# A nanobody against a Niabella lipocalin-like protein

## The surface the binder covers

The binder sits on a mostly polar face of the target, formed by neighbouring strands and the loops beside them. The target is a lipocalin-like domain-containing protein from Niabella, and the binder is a nanobody (VHH) of 120 residues. All structures and outcomes on this page are computed, taken from a model's view of the interface; nothing here is measured.

Target: MSIVKHRFSLPQGMIPFLFLCITAGCSKDFFKPYSERIIGRWELYDTNKIGLGSSRIVYSEGSFQFSSDGSFFYTRRSGAQYAGTWRLKKYTVTVTNSEGQQSSEQKHSLLLSATNIEDQQVLAENFDDLNFTGTDRFKAEVSNNFNTVTYKFKRN

Starting binder: QVQLQESGGGLVQAGGSLRLSCAASGSSFSLFNFGWYRQAPGKEREQVAGINRDGDAEYADSVKGRFTISRDNDTVYLQMNSLKPEDTAVYYCAAWPRINRRSNVRERYWGQGTQVTVSS

Predicted complex (target, then binder):
């Protein structure tokens, strides 16, 4: 077991990760709440389905703007514009291994609801698992019974 | 706790058939999804079929029309017809609850696997 983790009370694998983030120039954004980190403008640059069956791909590209008042603005490359709201929630998932041992994991969900400003059509999506993959990148997932759709975003 | 045990694997010639079974014990499974996965040597584990609590089934394109997943109480089956050498793999049964954002419980249970070998 690594001695360095004693200062952080973390398991052996966490010390190298935390040390790398600190020394590799990870910004202080890494420690901010997700609700602060998501504020700003992001581009959806990848959407992928893994698994079986069909899935609804609500968003495939475009610009996403999250404001601190909970407002949300989405623009497709076609120029179609949508306005609405976003909400981020933290929740806890219990994971049970094959030996019956339980552990807790915390996850973040993102609810988007937006309406096309011209024709009033609604786009709604609930991403049940959102993670930042860097200072200027996050991924969000929609899990279905037999597939997962992954959406990847980069900050503009 | 949930336990899954596969059976029915073996050696079969190309064009033949096998029926895999997965016996589930240790809990009520009325609300669970089930699936069959396979892993060939040197490849990642892939899902080949899934079935929900209502009996709706989905299949990977590579097995559509040849494989049929079904369930009967706590037993899940995979009927494999028109087998090809590329179907050779260890087959795993899996079970997981329906995805529900209000639930704090997410569990996926795996069996130990059963070898299927298709000779040309």
């Amino acid at each position: 077991m690594s001695i360095v983790k004693h200062r952080f009370s973390l398991p052996q694998g966490m010390i190298p990760f935390l040390f790398l983030c600190i020394t590799a120039g990870c910004s202080k954004d890494f420690f901010k709440p997700y609700s602060e980190r998501i504020i700003g403008r992001w581009e959806l640059y990848d959407t992928n389905k893994i698994g079986l069956g069909s899935s609804r791909i609500v968003y495939s590209e475009g610009s996403f703007q999250f404001s601190s008042d909970g407002s949300f603005f989405y623009t497709r490359r076609s120029g179609a514009q949508y306005a609405g709201t976003w909400r981020l929630k933290k929740y806890t998932v219990t994971v049970t291994n094959s030996e019956g041992q339980q552990s807790s994991e915390q996850k973040h969900s993102l609810l988007l609801s937006a309406t096309n400003i011209e024709d009033q059509q609604v786009l709604a999506e609930n991403f049940d698992d959102l993670n930042f993959t860097g200072t200027d990148r996050f991924k969000a997932e929609v899990s279905n019974n037999f597939n997962t759709v992954t959406y990847k975003f980069k900050r503009n | 706790q949930v336990q899954l045990q596969e059976s029915g694997g073996g050696l079969v010639q190309a064009g033949g058939s096998l029926r895999l079974s997965c016996a589930a014990s240790g809990s009520s499974f009325s609300l669970f999804n089930f699936g069959w996965y396979r892993q060939a040597p040197g490849k990642e584990r892939e899902q080949v079929a899934g079935i929900n609590r209502d009996g709706d089934a989905e299949y990977a394109d590579s097995v559509k029309g040849r494989f049929t997943i079904s369930r009967d109480n706590d037993t899940v089956y995979l009927q494999m017809n028109s087998l090809k050498p590329e179907d050779t793999a260890v087959y795993y049964c899996a079970a997981w609850p329906r995805i529900n954002r209000r639930s704090n419980v997410r569990e996926r249970y795996w069996g130990q696997g059963t070898q299927v070998t298709v000779s040309s």

Numbering runs sequentially along each chain, so it does not follow the usual antibody schemes.

On the target, one long strand segment from Lys89 to Asn97 crosses the site. Asn126, Asp128, Val142 and Ser143 lie on strands nearby. The loops supply Leu52 and its glycine neighbours on one side, and Asn144, Asn145 and Phe146 on another. Lysines and an aspartate give the face both charges, while Leu52, Val93 and Phe146 offer greasy spots.

In the starting model, the binder's Asn33 (CDR1) hydrogen-bonds to target Asn145. Its Asn52 and Glu58 (CDR2) and Trp96 (CDR3) rest against target Phe146, and Arg106 (CDR3) lies over target Val93 but close to the like-charged Lys107. Each mutant below is compared with the template, meaning the best design so far.

## The middle of CDR3, beside Asn145 and Lys89

The first mutant carries p.Arg98Pro and p.Arg102Trp, both in CDR3. Here the pair raises predicted binding, and the mutant becomes the template. Residue 98 only grazes target Asn145, as arginine and as proline alike. Residue 102 has no lasting contact with the target in either form. The contacts therefore do not explain the gain, and the two substitutions are not separated.

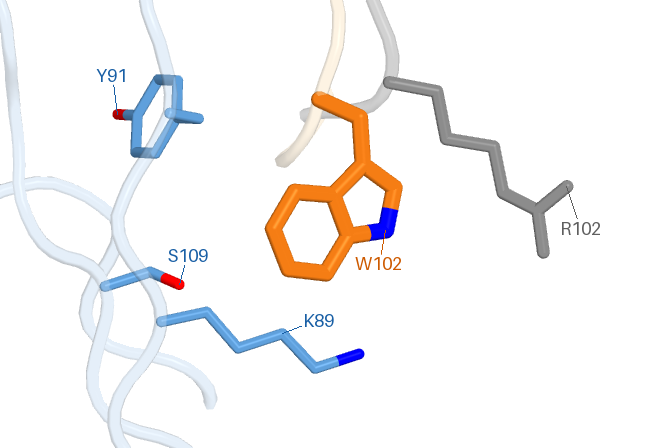
Close-up of p.Arg102Trp, with the old side chain in gray, the new one in orange and target residues Lys89, Tyr91 and Ser109 in blue. The close-ups each come from a single predicted structure, whose polar contacts are dashed; the text counts only contacts that most of the models share.

The next mutant changes the new proline again, with p.Pro98Ile. Per the run, this substitution appears to compromise predicted binding, and the template stays as it is. Isoleucine touches target Asn145 as lightly as proline does, but the modelled pose shifts and the neighbouring Ile99 of the binder no longer rests on Asn145. Proline restricts the backbone more than isoleucine, so a likely reason is that it helps hold this part of the loop in shape.

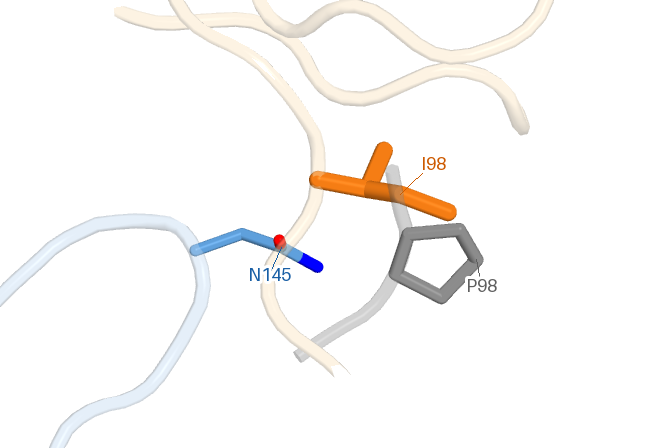
Close-up of p.Pro98Ile beside target Asn145.

Further along the loop, another mutant tests p.Val105Gln. Relative to the template, this substitution makes the binder an equivalent predicted binder of the target, and it is not carried forward. Val105 has no lasting target contact, whereas the glutamine side chain hydrogen-bonds to the backbone of target Thr96. Binder Asn104 also gains a hydrogen bond to target Asp128, and Arg106 a salt bridge to target Asp129. Why these additions bring no predicted gain is not clear from the contacts.

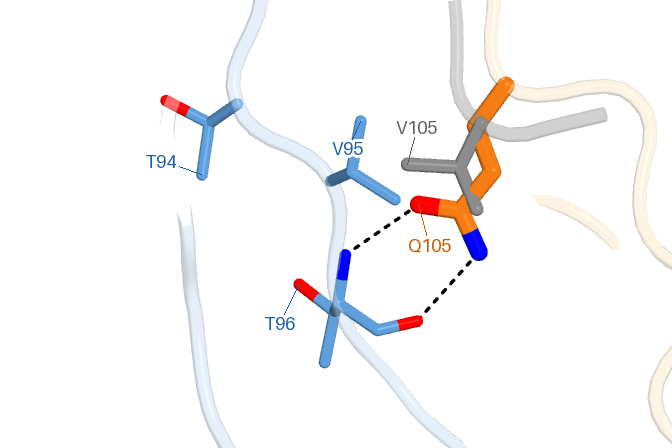
Close-up of p.Val105Gln, with the old binder laid onto the new pose, near target Thr94, Val95 and Thr96.

One position earlier, a mutant carries p.Asn104Asp. Here the substitution raises predicted binding, and the mutant becomes the template. Asn104 only brushes target Val93 and Asp128. Asp104 forms a salt bridge with target Lys89, and its backbone pairs with that of target Thr92. Binder Arg101 also settles in: its backbone hydrogen-bonds to Lys89, while its side chain bridges to target Asp128 and reaches the backbone of target Ser143. Ile99 gives up its contacts with Asn145 in exchange. The plainest inference is charge: aspartate is negative and suits the positive lysine, where asparagine is neutral.

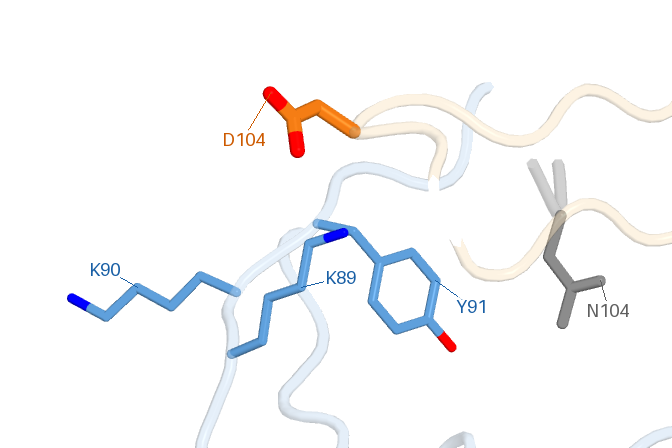
Close-up of p.Asn104Asp, with the old binder laid onto the new pose, near target Lys89, Lys90 and Tyr91.

## CDR2 and the end of CDR3, along the target strand

The next mutant combines p.Glu58Leu in CDR2 with p.Arg106Tyr in CDR3. Per the run, the pair appears to compromise predicted binding severely, and the template is kept. In the template, Glu58 lies against target Leu52, Gly53 and Phe146. Arg106 covers target Tyr91 and Asp128, forms a salt bridge with Asp128, and pairs its backbone with Thr92 and Thr94. The model finds no trustworthy placement for the mutant, so its new contacts cannot be read. Tyrosine cannot replace arginine's positive charge opposite Asp128, which may contribute, but the two substitutions are not separated.

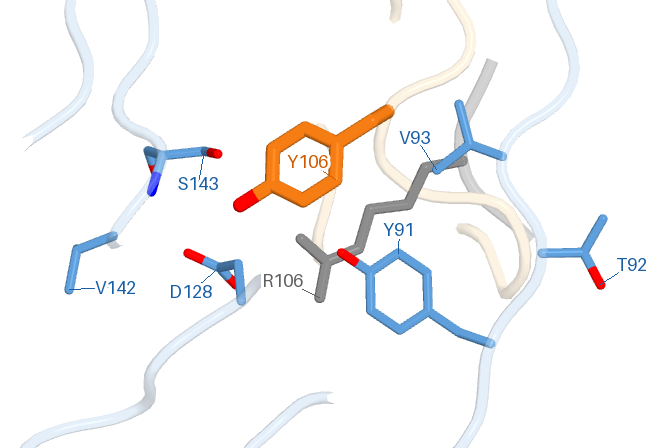
Close-up of p.Arg106Tyr, laid onto the earlier design's pose, near target Tyr91, Thr92, Val93, Asp128, Val142 and Ser143.

Beside it, another mutant carries p.Glu107Lys and p.Arg108Tyr. Relative to the template, the pair makes the binder a far poorer predicted binder of the target, and it is dropped. Glu107 merely grazes target Thr94, while Arg108 pairs its backbone with Thr94 and Thr96. Again the model settles on no reliable pose. The lysine reverses a charge and the tyrosine removes one, but this mutant alone cannot say which matters.

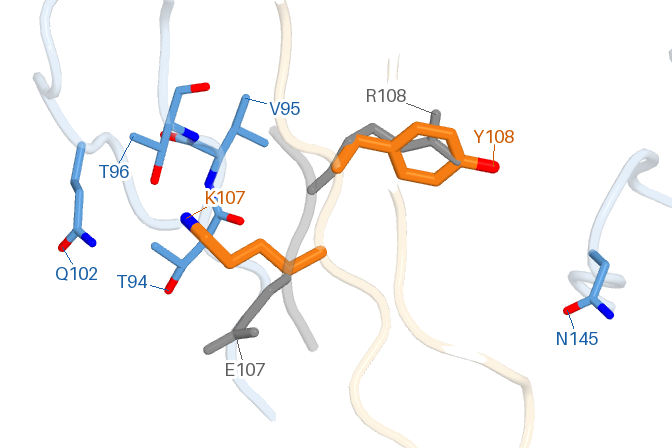
Close-up of p.Glu107Lys and p.Arg108Tyr, laid onto the earlier design's pose, near target Thr94, Val95, Thr96, Gln102 and Asn145.

Another mutant spans the same stretch with p.Ser103Ile and p.Tyr109Asn. Here the pair sharply lowers predicted binding, and the template stands. Ser103 has light contact with target Lys89 and Tyr91, and Tyr109 lies against target Thr96. The mutant has no dependable modelled pose. Asparagine is smaller than tyrosine and lacks its ring, so lost cover over Thr96 is one possible cause, though the serine change may matter as much.

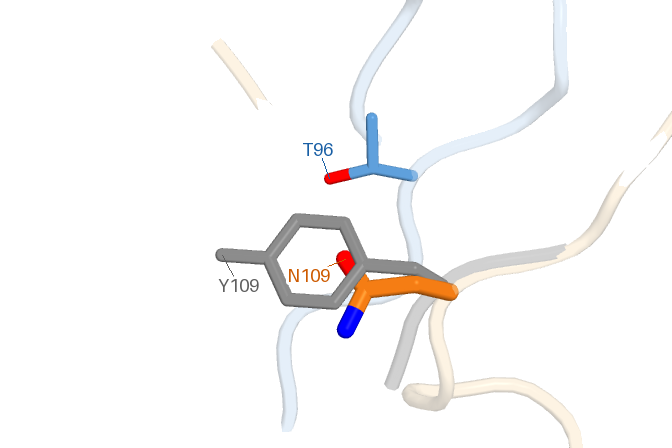
Close-up of p.Tyr109Asn, laid onto the earlier design's pose, near target Thr96.

## CDR3 and CDR1 around the Asn144–Phe146 loop

A mutant with the single substitution p.Ile99Tyr comes next. Per the run, it appears to compromise predicted binding, and the template is unchanged. Ile99 rests on target Ser143 and Asn144. Tyr99 keeps Ser143 and gains a backbone hydrogen bond to Asn145, and binder Trp96 now reaches Asn145 too. The cost appears at Arg101, which trades its salt bridge with target Asp128 for one with Glu125 and loses its backbone bond to Lys89. Tyrosine is bulkier than isoleucine, so it probably crowds the loop and disturbs its neighbour.

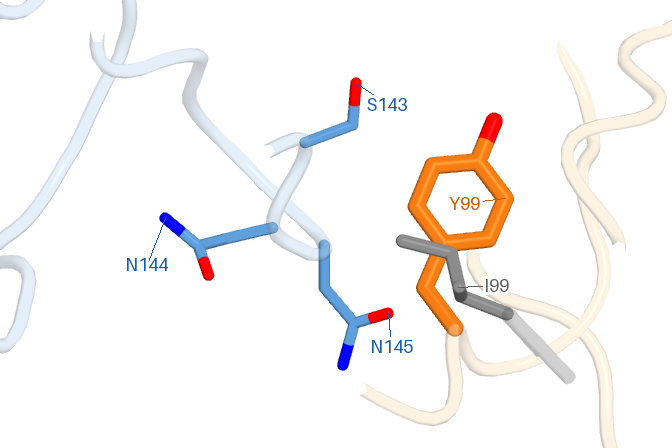
Close-up of p.Ile99Tyr near target Ser143, Asn144 and Asn145.

Another mutant pairs p.Asn33Leu in CDR1 with p.Glu58Ala in CDR2. Relative to the template, it is a far poorer predicted binder of the target and is not kept. Asn33 hydrogen-bonds to target Asn145 and rests on it; Leu33 covers Asn145 and Phe146 but has no polar side chain with which to make that bond. Ala58 still meets Leu52 and Phe146 but loses Gly53. The pose also shifts, and Arg101 loses its links to Lys89, Asn126 and Asp128. The missing hydrogen bond is a plausible part of the loss, but the trimmed Glu58 may share in it.

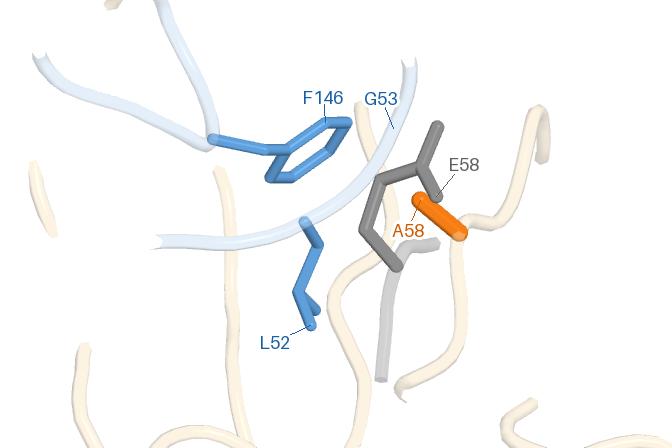
Close-up of p.Glu58Ala near target Leu52, Gly53 and Phe146.

## CDR1 and the Val93 patch

The following mutant carries p.Phe29Ile in CDR1 and p.Arg108Tyr in CDR3. Here the pair raises predicted binding, and the mutant becomes the template. Residue 29 has no lasting target contact before or after. Tyr108 keeps the backbone pairing with target Thr94 and Thr96 and adds cover over target Val93. An aromatic ring suits a greasy valine, which may explain some of the gain, although Phe29Ile could also contribute. Tyr108 is evidently tolerated in this company, which casts some suspicion on Glu107Lys in the earlier pair.

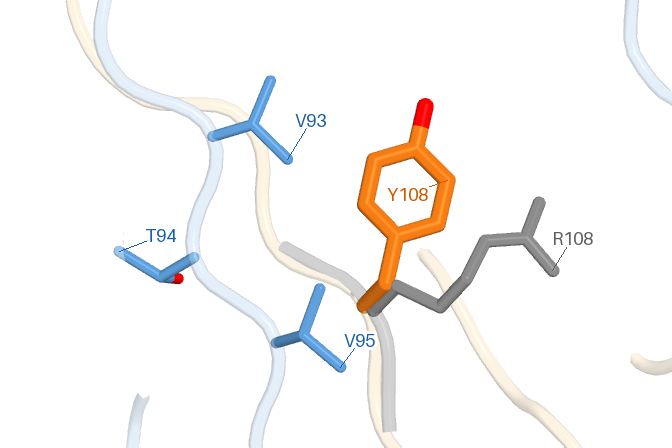
Close-up of p.Arg108Tyr near target Val93, Thr94 and Val95.

Back in mid-CDR3, a mutant tests p.Trp102Phe. Per the run, the substitution appears to be neutral for predicted binding, and the template keeps its tryptophan. In both forms, the residue's backbone hydrogen-bonds to target Lys89. That bond does not depend on the side chain, and both side chains are aromatic, so the similar outcome is unsurprising.

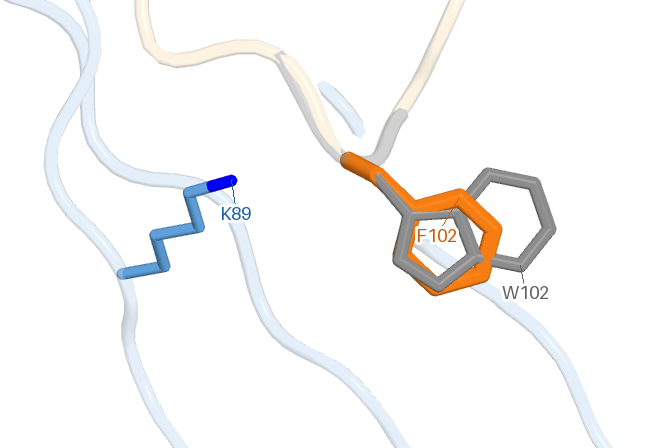
Close-up of p.Trp102Phe near target Lys89.

The next mutant joins p.Tyr59Asn in CDR2 to p.Tyr108His in CDR3. Relative to the template, the pair makes a far poorer predicted binder of the target, and it is rejected. Tyr59 only skims target Leu52, while Tyr108 covers Val93 and pairs with the strand. No credible pose emerges for the mutant. Histidine is smaller and more polar than tyrosine, a weaker match for valine, but the role of Tyr59Asn remains open.

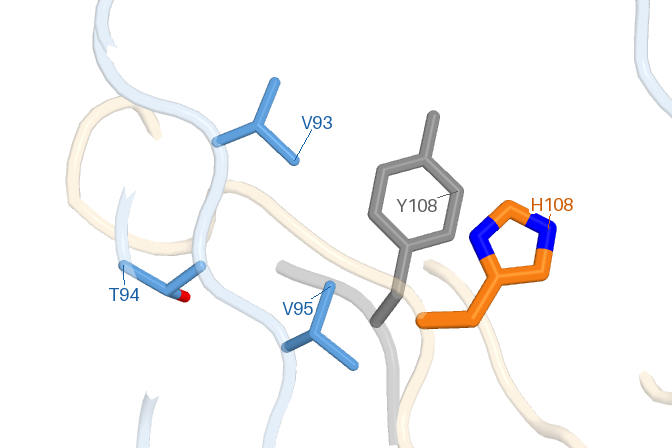
Close-up of p.Tyr108His, laid onto the earlier design's pose, near target Val93, Thr94 and Val95.

## CDR2 and CDR3 between Phe146 and Asp128

Another mutant carries p.Ile51His in CDR2 and p.Arg101Asp in CDR3. Here the pair sharply lowers predicted binding, and the template remains. Residue 51 grazes target Phe146 in both forms. Arg101 bridges to target Asp128 and reaches the backbone of Ser143; Asp101 keeps only the backbone bond to Lys89 and a hydrogen bond to Asn126. Binder Trp96 also leaves Phe146, and Arg106 loses Asp128. Placing a negative side chain near Asp128 invites repulsion, the likeliest reason, though Ile51His is not excluded.

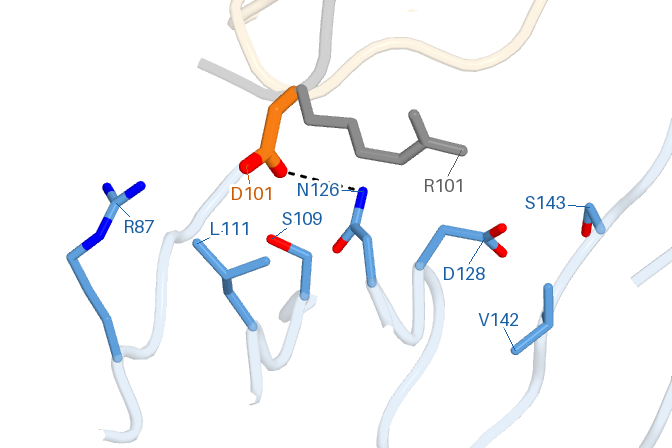
Close-up of p.Arg101Asp near target Arg87, Ser109, Leu111, Asn126, Asp128, Val142 and Ser143.

A further mutant combines p.Gly50Glu in CDR2 with p.Tyr108His. Per the run, the pair appears to compromise predicted binding heavily, and it goes no further. Gly50 barely meets target Leu52 and Phe146, whereas Glu50 lies on Phe146. His108 has no lasting contact, and the whole modelled pose differs. Glutamate adds bulk and charge where glycine has no side chain, so it may force the binder away, but either substitution could be responsible.

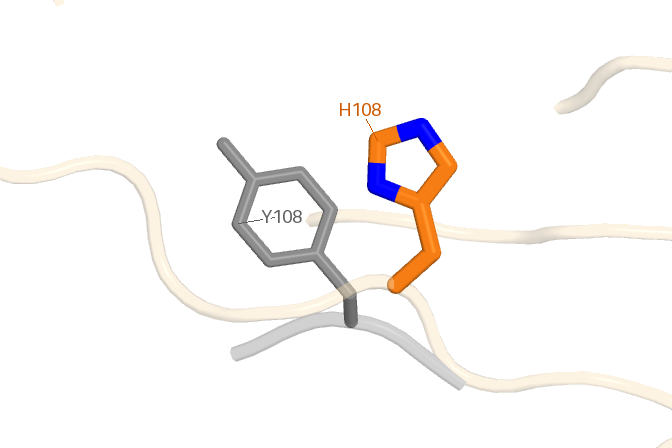
Close-up of p.Tyr108His, with the old binder laid onto the new pose and no target residue close enough to be drawn.

At the start of CDR3, a mutant carries p.Trp96Gly alone. Relative to the template, it is a far poorer predicted binder of the target, and the template is retained. Trp96 lies against target Phe146; Gly96 just grazes Leu52. The pose shifts, Ile99 leaves Asn144, and residue 102 loses its backbone bond to Lys89. Glycine has no side chain to replace the broad aromatic surface that meets Phe146, which probably explains much of the loss.

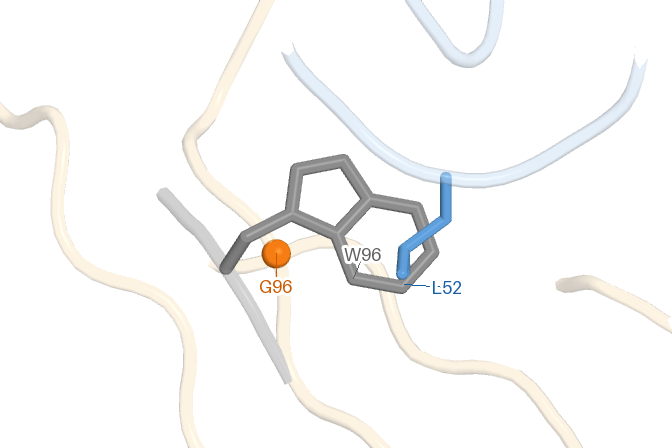
Close-up of p.Trp96Gly, with the old binder laid onto the new pose, near target Leu52.

The best design is therefore the template set by Phe29Ile and Arg108Tyr, which also carries Arg98Pro, Arg102Trp and Asn104Asp. It is predicted to bind far better than the starting binder, through a confidently modelled interface.

Best design: QVQLQESGGGLVQAGGSLRLSCAASGSSISLFNFGWYRQAPGKEREQVAGINRDGDAEYADSVKGRFTISRDNDTVYLQMNSLKPEDTAVYYCAAWPPINRWSDVREYYWGQGTQVTVSS

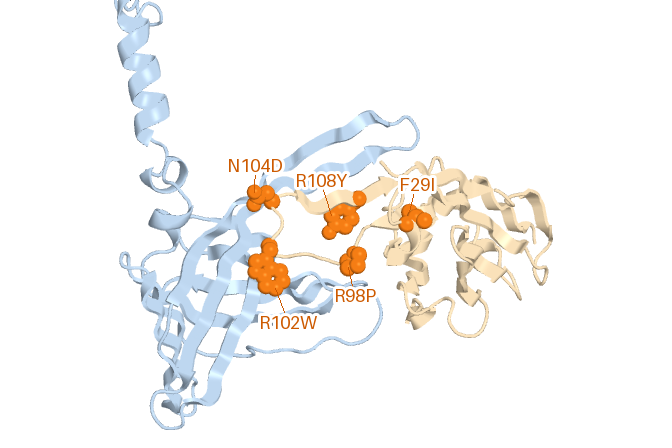
The whole complex, with the target in pale blue, the binder in pale orange and the side chains that differ from the start as orange spheres.

## What this target wants from a binder

The predictions favor a CDR3 that runs along the target's Lys89–Ser98 strand and matches its charges. Position 104 wants a negative side chain for Lys89. Positions 101 and 106 appear to want arginine for Asp128, although both were changed only alongside other residues.

The greasy spots favor fitted, nonpolar cover. Position 96 wants a large aromatic for Phe146, and glycine there is costly. Position 99 prefers isoleucine to the bulkier tyrosine. Tyrosine looks suitable at 108, over Val93, and at 109, over Thr96, but neither was tested alone. Position 102 accepts tryptophan or phenylalanine equally, and position 98 prefers proline to isoleucine.

Around the loops, asparagine at 33 seems worth keeping for its hydrogen bond to Asn145, as does Glu58 for its contacts with Leu52, Gly53 and Phe146. Glycine at 50 is the cautious choice. The evidence for all three comes from paired changes, so it is suggestive only. The main things to avoid are negative charge facing Asp128, loss of the aromatic over Phe146, and extra bulk where CDR3 is already closely fitted.